# An antibody Fv against SRSF11, side chain by side chain

Our antibody covers a largely helical surface of human serine/arginine-rich splicing factor 11 (SRSF11), along with neighbouring loops and a short stretch of strand. Leucines and phenylalanines lie here among polar and charged side chains.

Here is the target: EVIQVTNVSPSASSEQMRTLFGFLGKIDELRLFPPDDSPLPVSSRVCFVKFHDPDSAVVAQHLTNTVFVDRALIVVPYAEG

And here is our starting Fv: VH: QVQLVESGGGVVQPGRSLRLSCAASGFTFSRYAMHWVRQAPGKGLEWVAIISFRGNNEQYADSVKGRFTISRDNSKNTLYLQMNGLRAEDTAVYYCAKDQDTAGFDYWGQGTLVTVSS VL: EIVLTQSPDFQSVTPKEKVTITCRASQSIGSWLHWYQQKPDQSPKLLIKFASRSFSGVPSRFSGSGSGTDFTLTINSLEAEDAAAYYCHQYYKYPWTFGPGTKVDIK

Backbone model:
Amino acid sequence: EVIQVTNVSPSASSEQMRTLFGFLGKIDELRLFPPDDSPLPVSSRVCFVKFHDPDSAVVAQHLTNTVFVDRALIVVPYAEG
Amino acid sequence: QVQLVESGGGVVQPGRSLRLSCAASGFTFSRYAMHWVRQAPGKGLEWVAIISFRGNNEQYADSVKGRFTISRDNSKNTLYLQMNGLRAEDTAVYYCAKDQDTAGFDYWGQGTLVTVSS
Amino acid sequence: EIVLTQSPDFQSVTPKEKVTITCRASQSIGSWLHWYQQKPDQSPKLLIKFASRSFSGVPSRFSGSGSGTDFTLTINSLEAEDAAAYYCHQYYKYPWTFGPGTKVDIK
Repeated sequence: EVIQVTNVSPSASSEQMRTLFGFLGKIDELRLFPPDDSPLPVSSRVCFVKFHDPDSAVVAQHLTNTVFVDRALIVVPYAEG
Repeated sequence: QVQLVESGGGVVQPGRSLRLSCAASGFTFSRYAMHWVRQAPGKGLEWVAIISFRGNNEQYADSVKGRFTISRDNSKNTLYLQMNGLRAEDTAVYYCAKDQDTAGFDYWGQGTLVTVSS
Repeated sequence: EIVLTQSPDFQSVTPKEKVTITCRASQSIGSWLHWYQQKPDQSPKLLIKFASRSFSGVPSRFSGSGSGTDFTLTINSLEAEDAAAYYCHQYYKYPWTFGPGTKVDIK
């Protein structure tokens, strides 16, 4: 029910990530690292998304290689443990 | 070639219901979020509703929430808008629009006119 | 809800002259602004995405700029076929709202 999204543009905020991944289903939790208010200069961000319906997490992996903002996303399942 | 064709518009009295359909072809329908956008005669564009790829996440403009229901049937490549409790202010051309993964609405249908008048 | 305003509401322009349309957002939306063209009796067509990126097939005379709250669409040499309404659209935060439109006519 949780995915890890990497290769996220540093200019994408948690709101934009929530919009895109909301196309897969309702989101229970989304965390972007570094967070929106971080002053750290980074070359990419990592996002974790927990879906209400675990089937949404399976379908979300099909967004791998989708260009979002300026680069292709990498979407993989995330095991919490 | 991508094509979106709306149907189901007409003239109805206030309080009545209509169901709009949008037939999609030329792309993998189930891979894209879809929208309804309306335009009152002589007025600007107003976003109405969005539905997720599989129909398991929907959002509505406040002006239609509770009265309109967006849905889709991916096996028929068709988007729907059920409009209940219609009001005069719902009079508009209704467009279906394809969402290019947040990069804008890249394809629109030609629209279907809904007129609500007594 | 994020409110977009556009200026001017209407302009009548001599062919080959420059057209400038502005869009202002009630709060910062980064570059999450798209522009649409709607010719008379037609559905809208996507013109500019992410404030400054041309959609496929859009003539080079159209360009967009801006970020944050202030955005500009420019037609650097107006053609007769450019007579249309132009709408900005924020895709930053639900609910996604449109500007009220700017109508451009040929003088």

Numbering runs sequentially along each chain, without an antibody numbering scheme. Nothing here is measured: all structures and effects on binding are computed. We build each candidate on the best so far, the working design, and compare the two.

## The light-chain loops

We begin in CDR-L2, changing light-chain phenylalanine 50 to tyrosine. The phenylalanine has no lasting contact with the target. Predicted affinity goes up slightly. The tyrosine rests against target Val69, which probably accounts for the small gain, and we carry it forward.

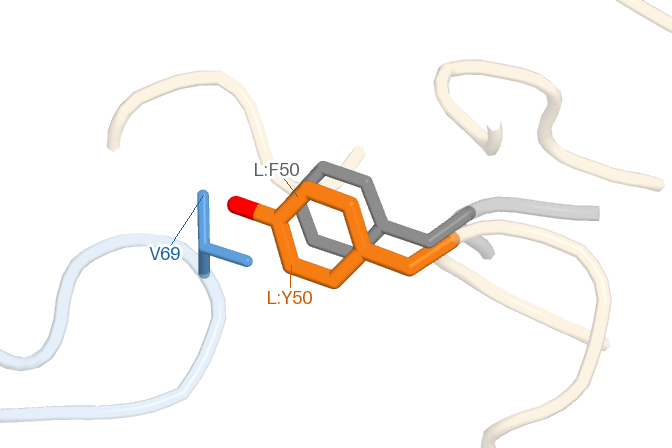
Light-chain phenylalanine 50 to tyrosine, with the old side chain in gray, the new one in orange and target Val69 in blue. The close-ups each come from a single predicted structure, whose polar contacts are dashed; the text follows the consensus of the predictions, so the two can differ.

In CDR-L3, we change light-chain tyrosine 92 to serine. The tyrosine lies against target Gln16 and hydrogen-bonds to it through its own backbone. The modelled interface binds far worse, so Tyr92 stays. No reliable pose emerges. Serine has the same backbone groups, so the likely loss is the ring, which may hold that backbone in position.

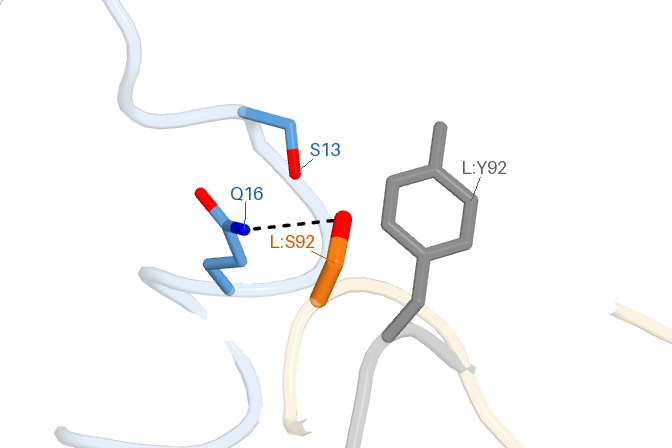
Light-chain tyrosine 92 to serine, with target Ser13 and Gln16.

## The heavy chain around target Phe23

Our next candidate pairs two CDR-H2 substitutions: heavy-chain serine 52 to valine and glutamine 59 to phenylalanine. Ser52 touches target Phe23, while Gln59 has no regular partner. The pair is a large predicted loss for binding, and we drop it. The model cannot place the antibody with confidence. A branched valine might crowd Phe23, but we cannot separate the two effects.

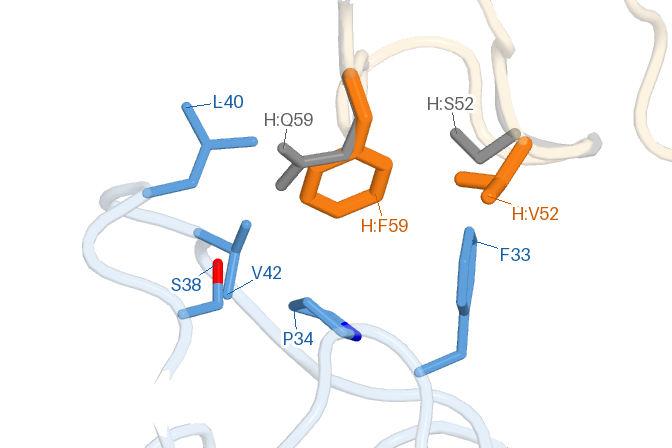
Heavy-chain serine 52 to valine and glutamine 59 to phenylalanine, with the old binder laid onto the new pose near target Phe33, Pro34, Ser38, Leu40 and Val42.

In the same loop, take heavy-chain isoleucine 50 to arginine with glutamine 59 to methionine. Of the old residues, only Ile50 engages the target, again at Phe23. As a result of these substitutions, much of the predicted affinity is lost, and we keep neither. The pose is uncertain. Burying a charge where a hydrocarbon meets the ring could be costly, though the methionine may contribute too.

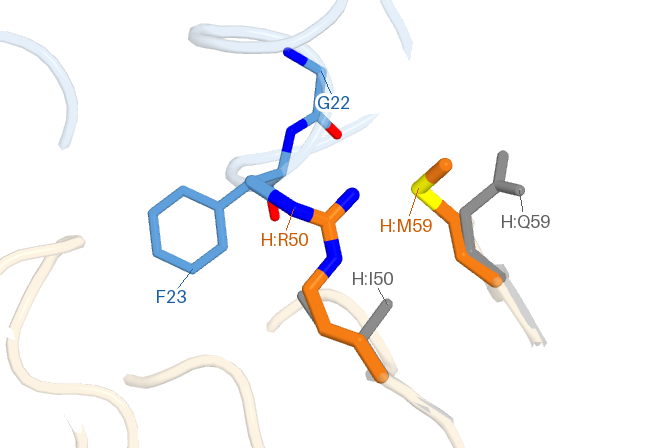
Heavy-chain isoleucine 50 to arginine and glutamine 59 to methionine, with the old binder laid onto the new pose near target Gly22 and Phe23.

Now we combine heavy-chain glutamine 59 to tryptophan with aspartate 101 to tyrosine, in CDR-H3. In the working design, Gln59 is still unengaged and Asp101 touches target Leu20. With both substitutions, the antibody is predicted to bind better, and this becomes our working design.

Tyr101 spreads across target Leu20, Leu63 and Thr66, while Trp59 finds no consistent contact. Elsewhere, light-chain Trp96 picks up target Thr19, and heavy-chain Arg31 loses its hydrogen bond to target Thr66. An aromatic ring plausibly suits those leucines better than a carboxylate, but the credit belongs to the pair.

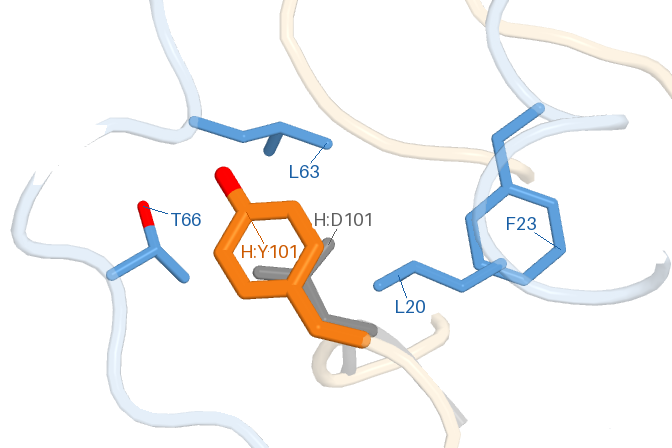
Heavy-chain aspartate 101 to tyrosine, with target Leu20, Phe23, Leu63 and Thr66.

What about heavy-chain aspartate 99 to valine? This CDR-H3 aspartate sits against target Phe23. We would expect the variant to bind far more weakly than the working design, so we leave it behind. It has no dependable pose. Although valine looks a natural partner for a phenyl ring, the aspartate may support the loop's shape through polar interactions.

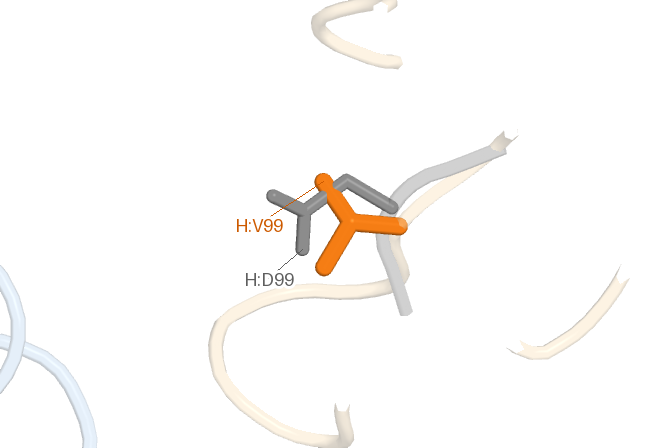
Heavy-chain aspartate 99 to valine, with the old binder laid onto the new pose and no target residue close enough to draw.

Next come heavy-chain asparagine 57 to glycine and tyrosine 101 to aspartate. Asn57, in CDR-H2, hydrogen-bonds to the target backbone at Gly22 and Gly25 and leans on Gly25 and Lys26. Tyr101 covers target Leu20, Leu63 and Thr66. Predicted affinity goes down sharply, and the working design stands. There is no trustworthy pose to read, but removing both a hydrogen-bonding amide and a broad ring probably weakens the hold of both loops. We cannot apportion the loss.

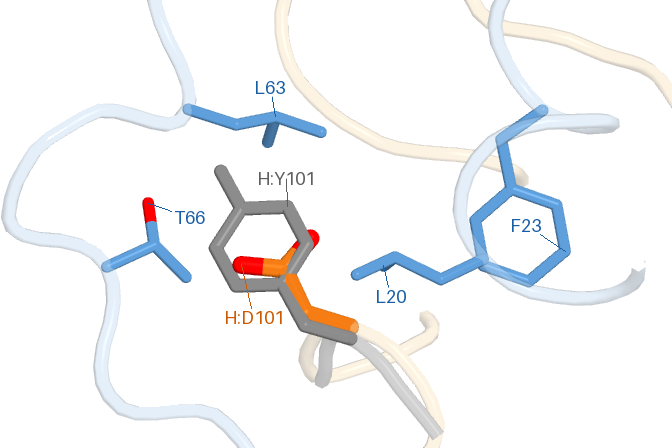
Heavy-chain tyrosine 101 to aspartate, with target Leu20, Phe23, Leu63 and Thr66.

## CDR-H3 between target Leu20, Phe23 and Phe68

Heavy-chain Thr102 nestles against target Leu20, Phe23 and Phe68. We change threonine 102 to serine, removing a methyl group. The modelled interface binds about the same, so threonine stays. Serine only grazes those residues and target Thr19. Meanwhile, light-chain Tyr91 gains contact with Thr19, and light-chain Lys93 lets go of target Glu15. The methyl group apparently contributes little.

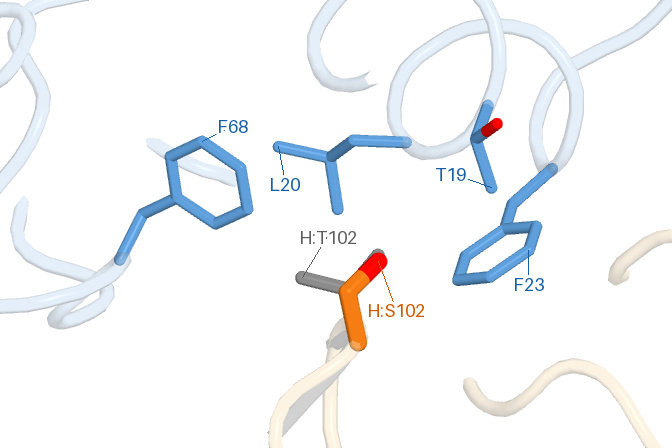
Heavy-chain threonine 102 to serine, with target Thr19, Leu20, Phe23 and Phe68.

Among the same hydrophobic neighbours, we try heavy-chain threonine 102 to tyrosine. This is a large loss for computed binding, and we discard it. The complex has no well-defined arrangement, perhaps because the space cannot take a rigid ring with a polar tip.

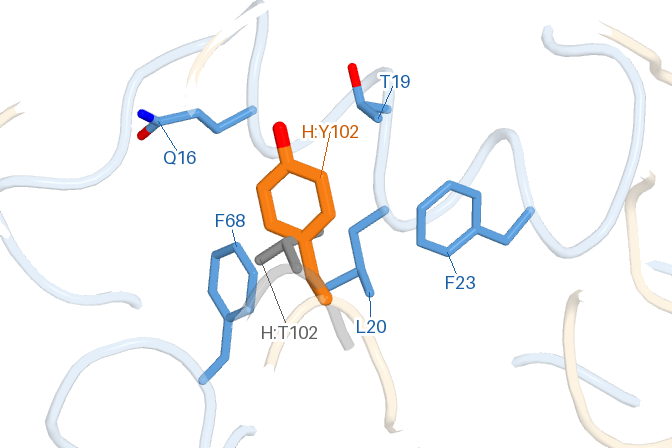
Heavy-chain threonine 102 to tyrosine, with target Gln16, Thr19, Leu20, Phe23 and Phe68.

Heavy-chain threonine 102 to isoleucine keeps the branching beside that patch but removes the hydroxyl. Predicted affinity is essentially neither gained nor lost, and we keep threonine. Isoleucine touches target Gln16, Thr19, Phe23 and Phe68, but misses Leu20.

Hydrogen bonds appear from heavy-chain Arg31 to target His62, heavy-chain Arg54 to the target Leu24 backbone, and light-chain Trp32 to target Gln16. Against that, CDR-H2 gives up a salt bridge to target Asp53, a hydrogen bond to Ser56 and packing against Gly25. These shifts may simply cancel.

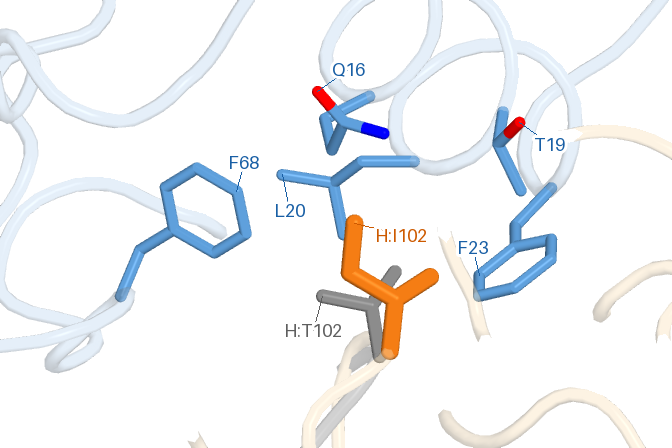
Heavy-chain threonine 102 to isoleucine, with target Gln16, Thr19, Leu20, Phe23 and Phe68.

Heavy-chain threonine 102 to methionine offers the same patch a longer, unbranched side chain. If we make this substitution, the antibody is predicted to bind far better, so it joins the working design. Methionine retains target Leu20, Phe23 and Phe68 and also reaches Gln16 and Thr19. Its length and flexibility probably let it fill a space that serine underfills, isoleucine fits only partly and tyrosine overcrowds.

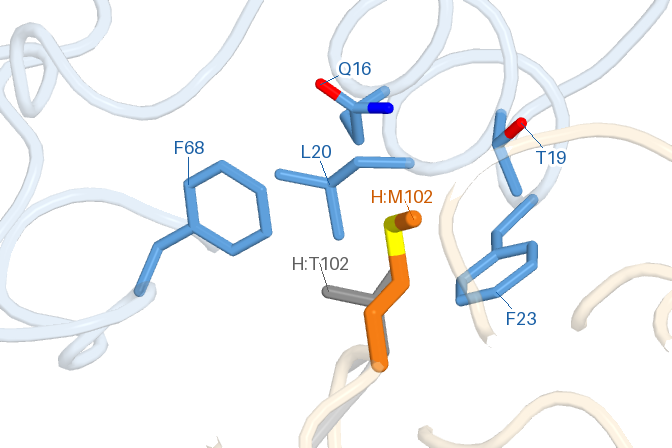
Heavy-chain threonine 102 to methionine, with target Gln16, Thr19, Leu20, Phe23 and Phe68.

## Along the target helix from Gln16 to Phe23

Back in CDR-L3, we change light-chain tyrosine 91 to leucine. The tyrosine only brushes target Gln16, Thr19 and Phe23. We would expect this candidate to bind more weakly, so Tyr91 remains. Leucine has just a faint contact with Gln16, although light-chain Tyr50 gains a hydrogen bond to the target Val69 backbone. The contacts do not readily explain the loss; perhaps the ring braces neighbouring loops.

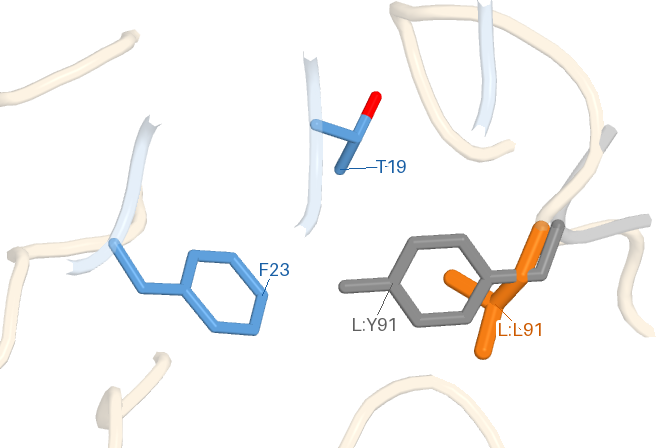
Light-chain tyrosine 91 to leucine, with target Thr19 and Phe23.

Now consider heavy-chain aspartate 99 to methionine, where the aspartate still meets target Phe23. Predicted affinity falls steeply, and we retain Asp99. No convincing pose appears. Since branched valine and flexible methionine both fare badly, the aspartate's charge or hydrogen bonding probably matters in a way its target contact does not reveal.

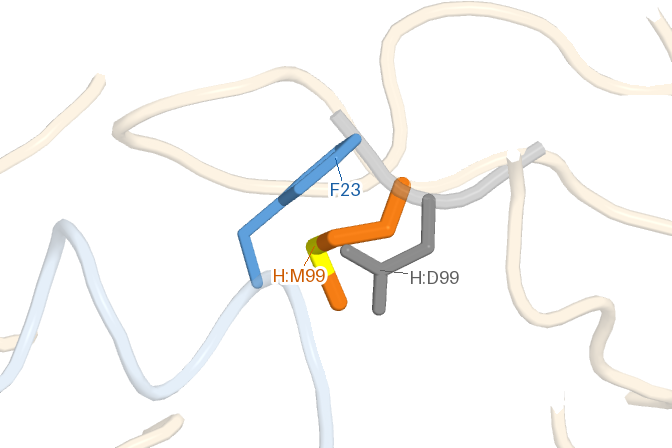
Heavy-chain aspartate 99 to methionine, with the old binder laid onto the new pose near target Phe23.

We turn to heavy-chain serine 52 to tyrosine, also replacing a neighbour of target Phe23. The modelled interface binds far worse, and serine stays. The antibody's placement is unresolved. Lack of room is a likely reason, consistent with the earlier candidate carrying valine here.

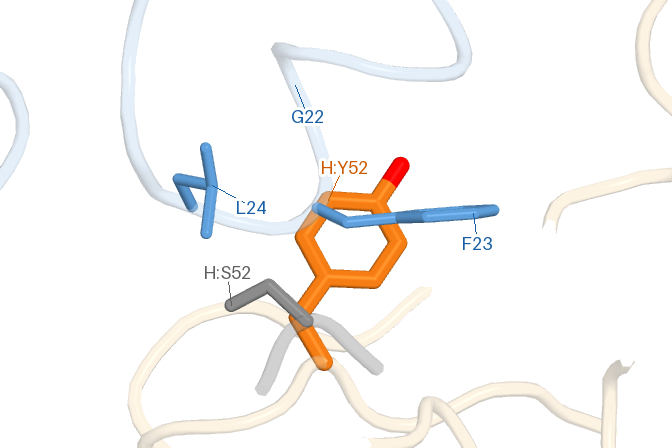
Heavy-chain serine 52 to tyrosine, with target Gly22, Phe23 and Leu24.

## The whole interface

Our best design carries light-chain Tyr50 with heavy-chain Trp59, Tyr101 and Met102, and its predicted binding is far better than the start's. The interface is confidently modelled, with Trp59 now touching target Gly22.

Here is its sequence: VH: QVQLVESGGGVVQPGRSLRLSCAASGFTFSRYAMHWVRQAPGKGLEWVAIISFRGNNEWYADSVKGRFTISRDNSKNTLYLQMNGLRAEDTAVYYCAKDQYMAGFDYWGQGTLVTVSS VL: EIVLTQSPDFQSVTPKEKVTITCRASQSIGSWLHWYQQKPDQSPKLLIKYASRSFSGVPSRFSGSGSGTDFTLTINSLEAEDAAAYYCHQYYKYPWTFGPGTKVDIK

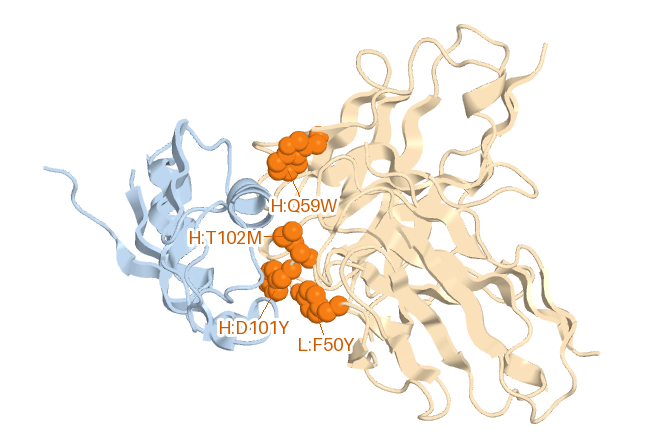
The final complex, with the target pale blue, the binder pale orange and side chains that differ from the start as orange spheres.

So what does this target want? The predictions favor a close fit around target Phe23, supplied by heavy-chain Ala33, Ile50, Ser52, Phe53 and Asp99, together with a long, flexible hydrophobic side chain at heavy-chain 102. They favor aromatics at heavy-chain 59 and 101, judged as a pair. The preferred design also keeps heavy-chain Arg54, Asn56 and Asn57 for their polar contacts. On the light chain, the predictions favor tyrosine at 91, at 92 against target Gln16 and, slightly, at 50 against target Val69.

They argue against bulk at heavy-chain 52, hydrophobic replacements for heavy-chain Asp99 and tyrosine at heavy-chain 102. On the weaker evidence of paired substitutions, they also discourage arginine at heavy-chain 50 and glycine at heavy-chain 57.